# Engineering a nanobody against an archaeal HigB family toxin

The target is an archaeal HigB family toxin from a type II toxin-antitoxin system.

Target sequence: MEYSLEFDEGWDHYFKKLDKSMKGRVWKKILQLKGNIPSRHLKKGLDFYVSEIGQYRLCYKIDGKKMAKTIYFVGTHKEYEKWLGI

Starting nanobody, numbered sequentially rather than by an antibody scheme: QVQLQESGGGLVQAGGSLRLSCAASGRTSGISIMGWFRQAPGKEREFVAAISSIQGYIKYVDSVKGRFTISRDNSKNTVYLEMNSLKPEDTAVYYCGASKRKTTALDREEVYEYWGQGTQVTVSS

The predicted pose of the binder on its target:
Amino acid sequence: MEYSLEFDEGWDHYFKKLDKSMKGRVWKKILQLKGNIPSRHLKKGLDFYVSEIGQYRLCYKIDGKKMAKTIYFVGTHKEYEKWLGI
Amino acid sequence: QVQLQESGGGLVQAGGSLRLSCAASGRTSGISIMGWFRQAPGKEREFVAAISSIQGYIKYVDSVKGRFTISRDNSKNTVYLEMNSLKPEDTAVYYCGASKRKTTALDREEVYEYWGQGTQVTVSS
Repeated sequence: MEYSLEFDEGWDHYFKKLDKSMKGRVWKKILQLKGNIPSRHLKKGLDFYVSEIGQYRLCYKIDGKKMAKTIYFVGTHKEYEKWLGI
Repeated sequence: QVQLQESGGGLVQAGGSLRLSCAASGRTSGISIMGWFRQAPGKEREFVAAISSIQGYIKYVDSVKGRFTISRDNSKNTVYLEMNSLKPEDTAVYYCGASKRKTTALDREEVYEYWGQGTQVTVSS
């Protein structure tokens, strides 16, 4: 059973900032999300899952009923904290 | 608001090759997915192949893998389907579809928002 991947409207903004090497690493990690992999959910009030790619953070939501994961954000740890408002 | 025009269909002997083209015109900004479906007489329309602008992600139906190749010319909003080693069971009307949706679910017919009128491919034995 495989998840479809959806991409939030604003996702391109964050992904385009990455250099070519990091785009490749991030894309490989994103494709792994099609499988049923362990996912770390953020605490109460933050409805996102997070994966780590070195110093980068990849944020997404999971809709189990639609078998879909939606990618919202990728960036450095500092960019991630700014994106969350913390 | 998007028009799709297929070309390249025809009659070919088994083992032969054809190249289908589909050009998008109109309000093409934001098209992410372009792909091909086919429908043989008396059968449901089935997915063949599609390509996404998202990292060039490609999907094929198993029965055409290794024989068909999909590619896209972004400068012309055109998708191509190179069909090699054609078999009588590839005989169908081939439809071009397109979508502005950003998804990897390329094989789901409901994802496609725009459709061409189709081009006939006939493979004789």

The structures and outcomes here are computed rather than measured, so read every effect on binding as a prediction.

## CDR3 and the target strand

The first variant, K102V+T104V in the nanobody's CDR3, is far inferior to the starting design by the score. Originally, K102 and T104 form backbone hydrogen bonds with target F7 and L5, respectively, and K102 makes a salt bridge with target D12. The valines remove a charge and a hydroxyl, and no reliable binding pose emerges. Either change could be responsible.

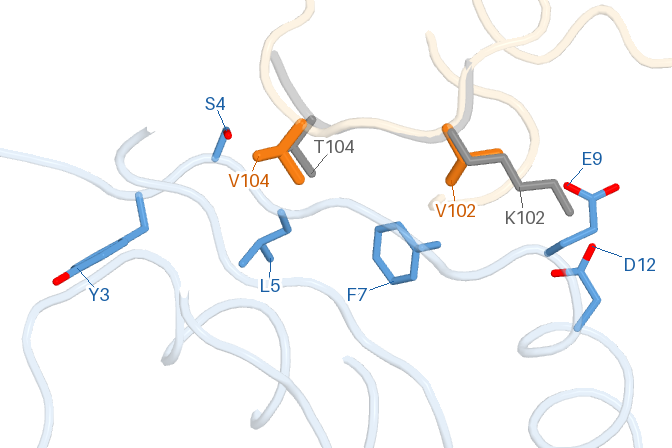
K102V+T104V is overlaid on the earlier pose near target L5, F7 and D12, with old side chains gray, new ones orange and target residues blue. These views use one predicted model apiece and draw its polar contacts as dashes; some don't hold up in repeat predictions, and the text doesn't count them.

R101L+R108N, also made from the start, is predicted to be severely damaging. In CDR3, R101 forms a salt bridge with target E6, while R108 only grazes target S4. Leucine cannot pair with a carboxylate, which makes R101L the likelier cause, but the changes come together and the variant cannot be placed with confidence.

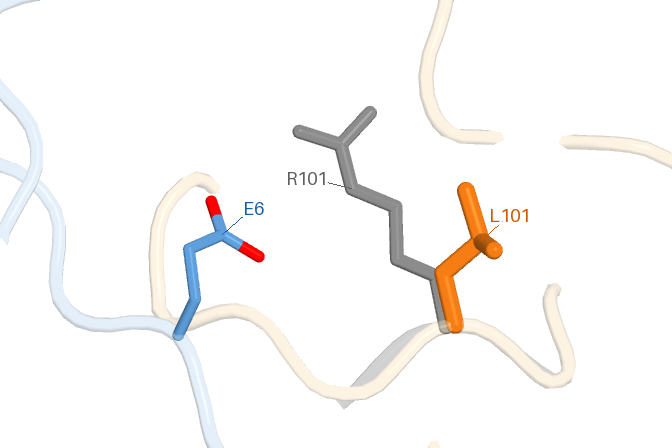
R101L is superimposed on the earlier pose beside target E6.

T104A alone is far inferior by the score. The nanobody's threonine packs against target L5 and makes a hydrogen bond to its backbone in addition to their main-chain pairing. Alanine could in principle keep that pairing, yet the binding mode becomes uncertain, suggesting that the threonine side chain helps hold CDR3 against the strand.

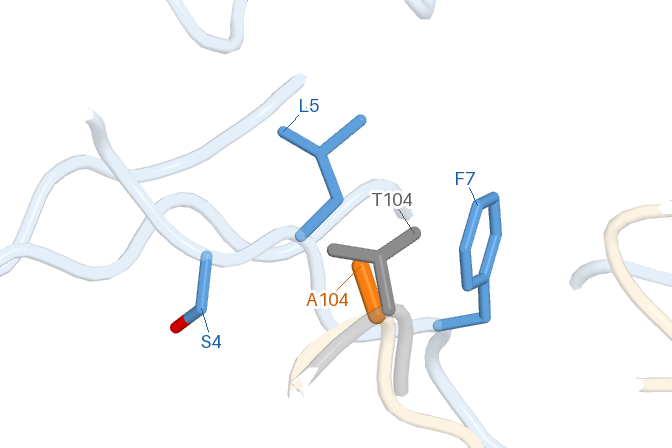
T104A is laid over the earlier pose, with target S4, L5 and F7.

## The aromatic patch and the neighboring strand

In CDR2, I54Y is predicted to be highly damaging. The original isoleucine rests against target F7 and W27, a hydrophobic pair well suited to a nonpolar side chain. Tyrosine's bulk or its hydroxyl may be hard to accommodate in this setting, though the modeled complex is too uncertain to tell.

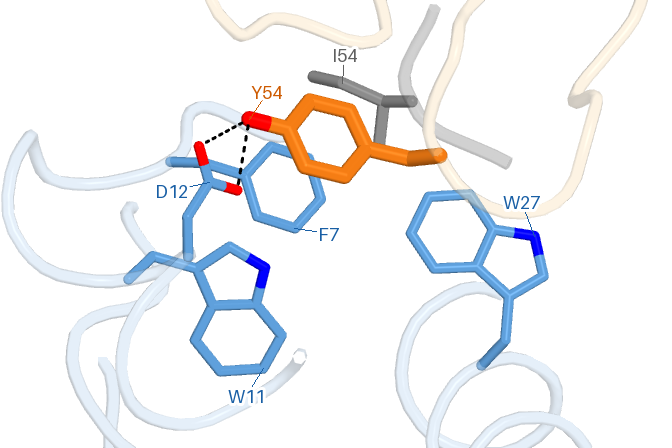
I54Y is shown among target F7, W11, D12 and W27.

Combining changes in both loops, Q55Y+T103H is far inferior by the score. In the starting nanobody, Q55 lies against target F15 and W27, and T103 hydrogen-bonds to target E6 and the L5 backbone. Histidine may be unable to reproduce the geometry of that short, polar side chain. With no dependable pose, however, the effect of each new ring remains unknown.

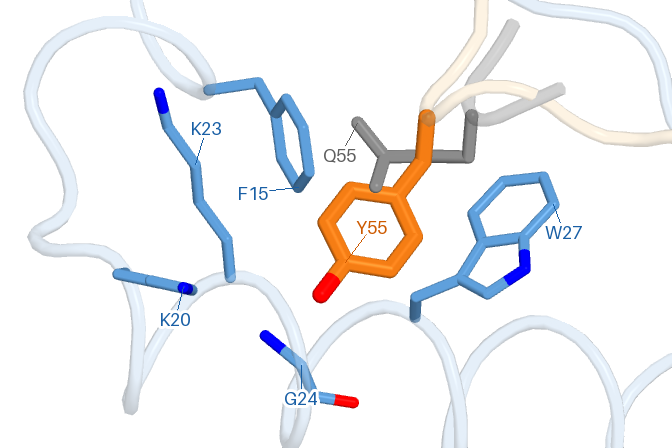
Q55Y appears with target F15, K23, G24 and W27.

Q55I+Y57W+T104I is predicted to be strongly damaging. Before the changes, nanobody Y57 covers target W27 and L31 and hydrogen-bonds to target K34. The variant gives up the amide at 55 and the hydroxyls at 57 and 104, and has no convincing placement. Added hydrophobic surface may be a poor exchange for those hydroxyls.

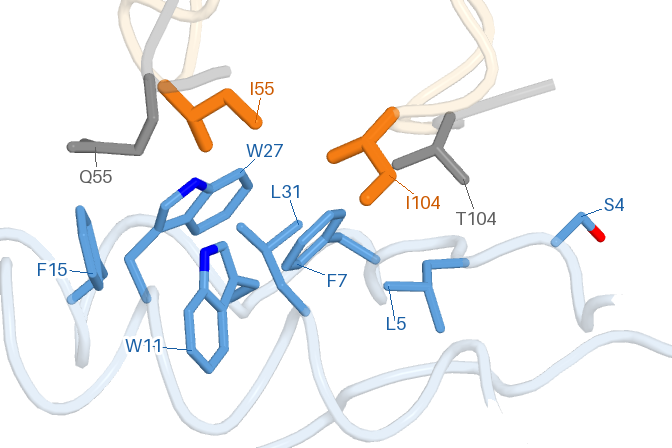
T104I and Q55I are drawn with target L5, F7, F15 and W27.

By the score, T103K is far inferior to the start. A lysine in CDR3 might seem a natural partner for target E6, but no trustworthy pose supports such a salt bridge. Threonine bonds to both E6 and the target L5 backbone at short range, an arrangement that a long, flexible side chain probably cannot match.

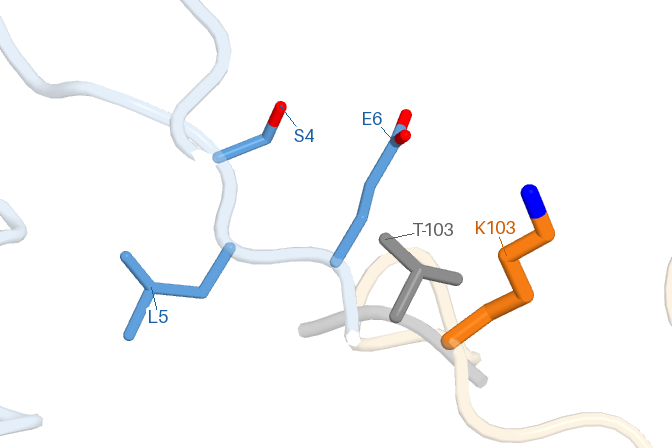
T103K is shown beside target S4, L5 and E6.

The variant I54V+T103E+A105L is predicted to be very damaging. It shortens the CDR2 side chain that meets target F7 and W27, puts a negative charge near target E6, and enlarges a CDR3 residue that only brushes target S4. Lost packing, repulsion and crowding are all plausible, and the uncertain complex does not distinguish them.

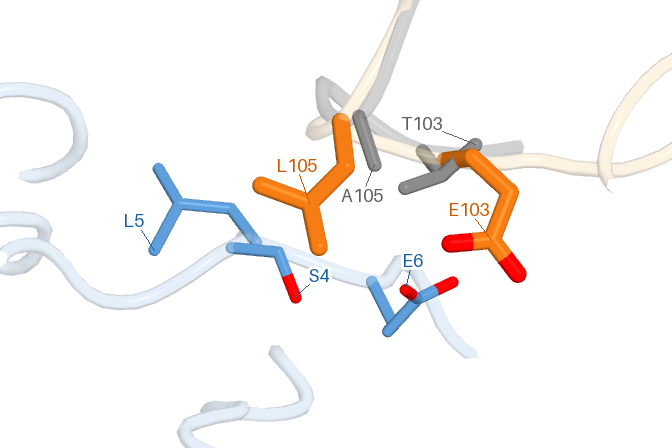
T103E and A105L are overlaid on the earlier pose along target S4, L5 and E6.

R101K is inferior by the score. Lysine preserves the positive charge in CDR3 but makes no lasting contact with the target. The salt bridge to target E6 disappears, as does the hydrogen bond from nanobody T103 to the same glutamate. Arginine's reach and broad guanidinium group appear to organize a small network that charge alone cannot maintain.

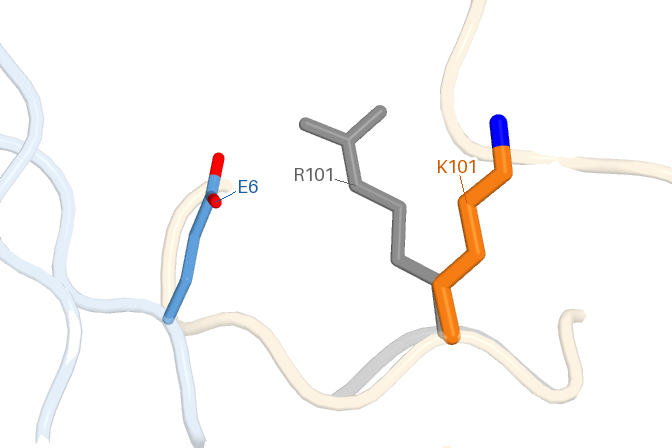
R101K is pictured with target E6.

Three CDR3 changes, T103N+T104Y+R108Q, are together predicted to be severely damaging. Both threonines that bond to the target L5 backbone are replaced, one by a large ring, and the pose is no longer well defined. R108 has only a glancing contact with target S4, so the threonine changes are the more likely explanation.

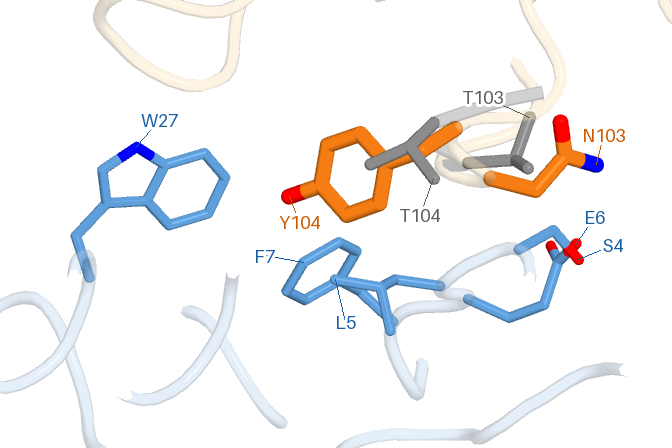
T104Y and T103N are superimposed on the earlier pose near target L5, E6, F7 and W27.

## CDR2 and the helical face

Y57E is far inferior by the score to the starting nanobody, which is still the best design so far. Glutamate could in principle pair with target K34, but it lacks the ring that covers target W27 and L31. No reliable complex results, suggesting that a complementary charge cannot replace this packing.

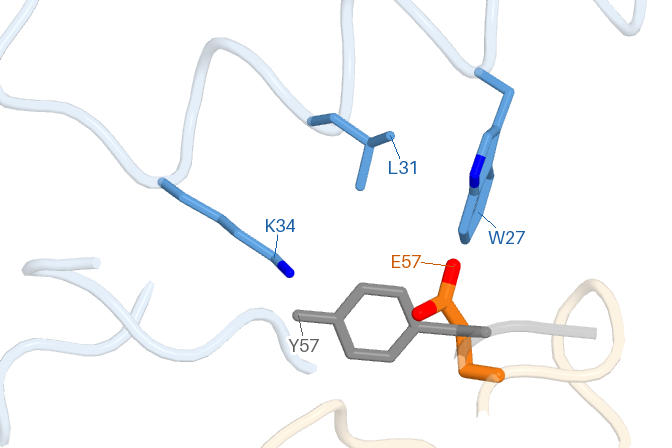
Y57E is displayed with target W27, L31 and K34.

Q55M is predicted to be advantageous and becomes the best design so far. Methionine touches the same target residues as glutamine, F15 and W27. The likely benefit is a better chemical match: a flexible, nonpolar side chain of similar length meets the two rings without the cost of stripping water from an amide.

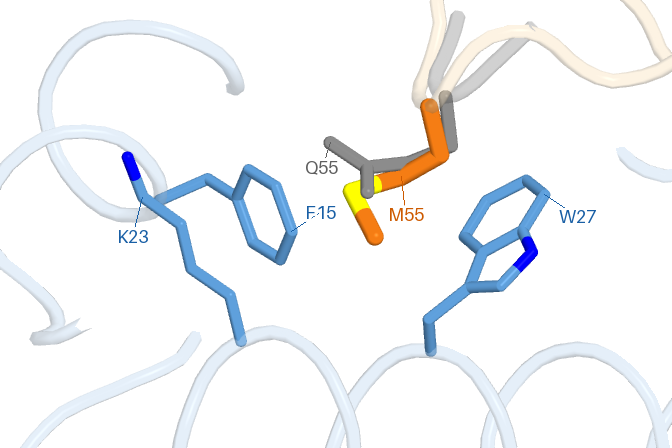
Q55M is shown with target F15, K23 and W27.

Added to the Q55M design, I54F+Y57W+A105E is far inferior by the score. In that parent, I54 contacts target F7 and W27, Y57 contacts target W27 and bonds to K34, and A105 scarcely reaches target S4. All three side chains grow, and the variant cannot be positioned reliably. The contacts do not reveal why.

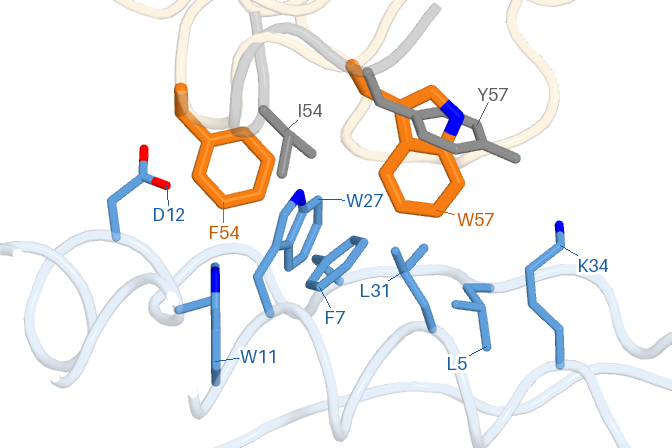
Y57W and I54F appear among target F7, W11, W27, L31 and K34.

S52L+M55Y is superior to the Q55M design by the score, and both CDR2 changes are carried forward. Where serine has no steady contact, L52 lightly touches target F7. Y55 keeps methionine's contact with target W27 and, in place of F15, lies along the helix at target K23 and G24, hydrogen-bonding to the G24 backbone. Glycine's lack of a side chain may leave room for the ring.

Elsewhere, nanobody I54 gains contact with target W11, and K102 switches its salt bridge from target D12 to E9. Neither change can be credited alone. Still, Y55 is evidently acceptable here, which suggests that the earlier Q55Y+T103H result reflects the histidine or the absence of L52.

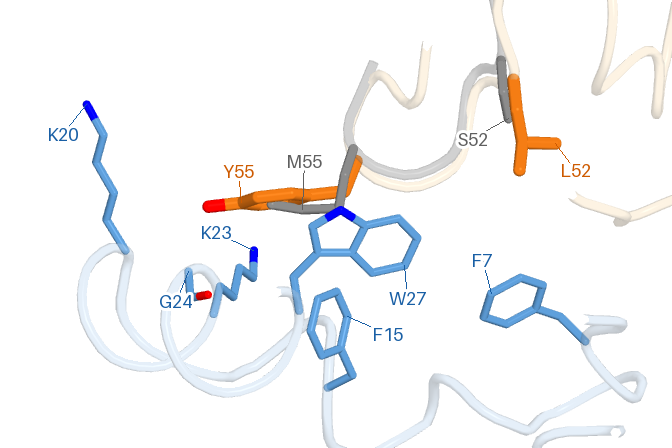
M55Y and S52L are drawn with target F7, F15, K23, G24 and W27.

## Where CDR2 and CDR3 meet

On the design carrying L52 and Y55, Y57T+T104F is predicted to be highly damaging. Threonine is probably too short to replace tyrosine against target W27, L31 and K34, while phenylalanine brings bulk and no hydroxyl to the site beside target L5. The binding mode is unresolved, and either change could account for that.

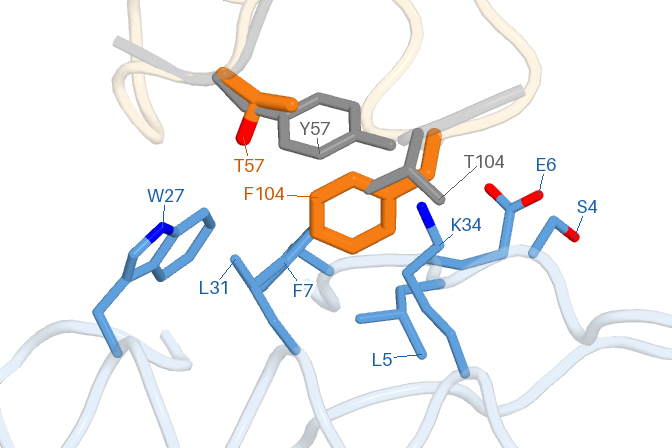
T104F and Y57T are laid over the earlier pose with target L5, F7, W27, L31 and K34.

The chemically conservative pair L52I+T104S is far inferior by the score. Serine retains the hydroxyl at nanobody position 104 but loses a methyl group that may support packing on target L5. Isoleucine moves the branch at position 52, near target F7, closer to the backbone. The lack of a credible pose suggests that exact shape matters at one or both sites.

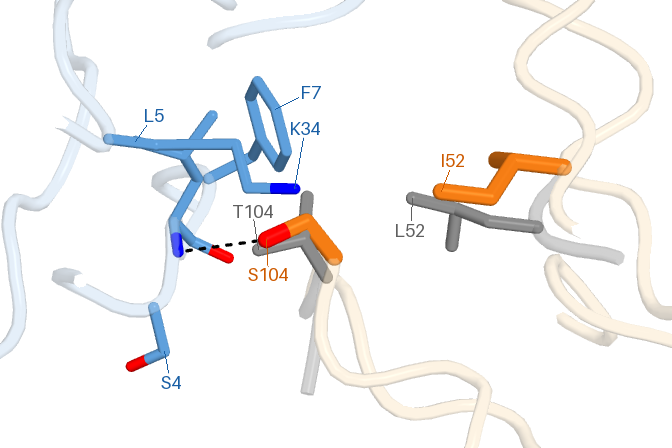
T104S and L52I are pictured near target S4, L5, F7 and K34.

I54F+Y57W+A105E, now made on the design with L52 and Y55, is predicted to be advantageous and becomes the best design so far. F54 keeps isoleucine's contacts with target F7, W11 and W27 and adds F15, reaching across the aromatic cluster. W57 still covers target W27 and L31 but gives up the hydrogen bond to K34. That target lysine now forms a salt bridge with nanobody E105, which also rests against target S4 and bonds to the L5 backbone.

Other nanobody residues adjust. L52 gains packing against target W27, Y55 loses its contacts with target G24, and K102 exchanges its salt bridge with target E9 for a bond to the E9 backbone and packing against D12. The same three changes are far inferior with S52 and M55 present, so their value depends on their surroundings. Perhaps L52 and Y55 seat CDR2 in a way that admits the larger rings.

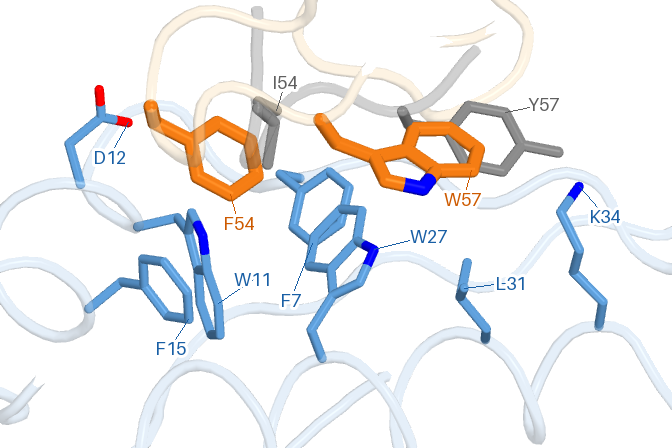
I54F and Y57W are shown among target F7, W11, F15, W27, L31 and K34.

Changing those positions again, F54M+W57L+E105Y is far inferior by the score. Two nanobody rings that meet target W27 and its neighbors become nonaromatic, and the carboxylate that pairs with target K34 is removed. No dependable pose remains. Hydrophobicity alone may be insufficient in CDR2, although the lost salt bridge could also explain the result.

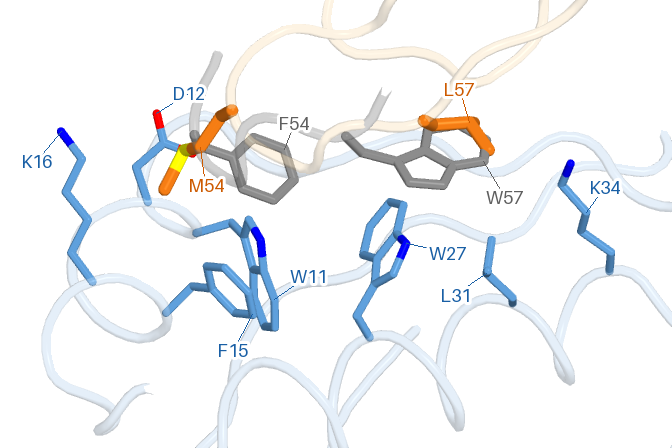
F54M and W57L appear with target W11, F15, W27 and L31.

The single change F54V is predicted to be severely damaging. Phenylalanine reaches target F7, W11, F15 and W27, whereas valine retains only F15. Nanobody Y55 regains packing against target G24, and K102 loses its packing against target D12. Because this variant isolates position 54, it supports the inference that filling the aromatic cluster is important to this design.

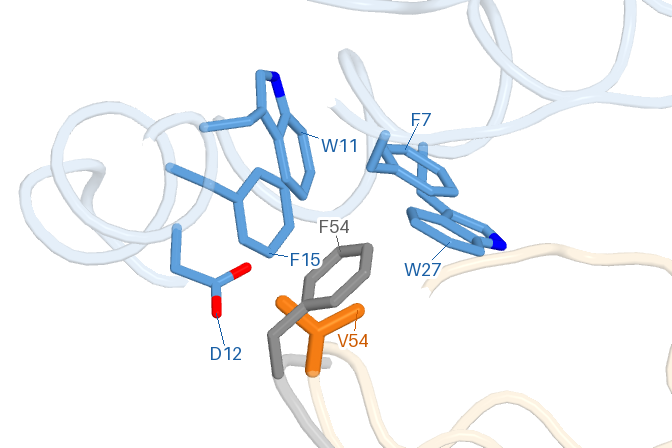
F54V is drawn among target F7, W11, D12, F15 and W27.

## The interface as a whole

The best design overall carries S52L+I54F+Q55Y+Y57W+A105E. It is far superior to the start by the score, and its interface is modeled with confidence.

Final sequence: QVQLQESGGGLVQAGGSLRLSCAASGRTSGISIMGWFRQAPGKEREFVAAILSFYGWIKYVDSVKGRFTISRDNSKNTVYLEMNSLKPEDTAVYYCGASKRKTTELDREEVYEYWGQGTQVTVSS

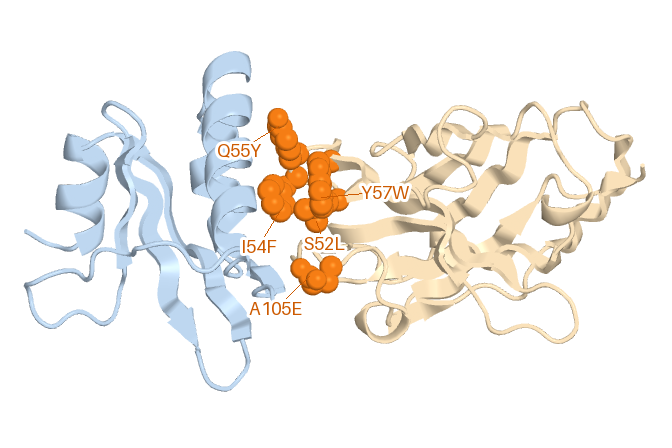
The final complex shows the target in pale blue and the nanobody in pale orange, with side chains that differ from the start as orange spheres.

The predictions favor a binder that covers the hydrophobic surface around target W27 with large CDR2 side chains. Nanobody F54 fills the cluster of target F7, W11, F15 and W27. In the final model, Y55 lies against target F15, K23 and W27, W57 covers target W27 and L31, and L52 adds nonpolar contact with W27. Valine at 54 and glutamate at 57 are each strongly disfavored, as is tyrosine at 54 in the starting design.

Along the target strand, the predictions favor precise polar contacts from CDR3. Arginine at 101 and threonine at 103 hold target E6, while K102 pairs with the target F7 backbone and forms a salt bridge with D12. T104 pairs with the target L5 backbone, packs against L5, F7 and W27, and hydrogen-bonds to target K34, whose charge is met by glutamate at 105. Every variant that alters positions 101 to 104 is inferior, although K102 is never changed alone. The favored approach is to preserve that segment, enlarge the hydrophobic contact beside it, and judge each set of changes together with its neighbors.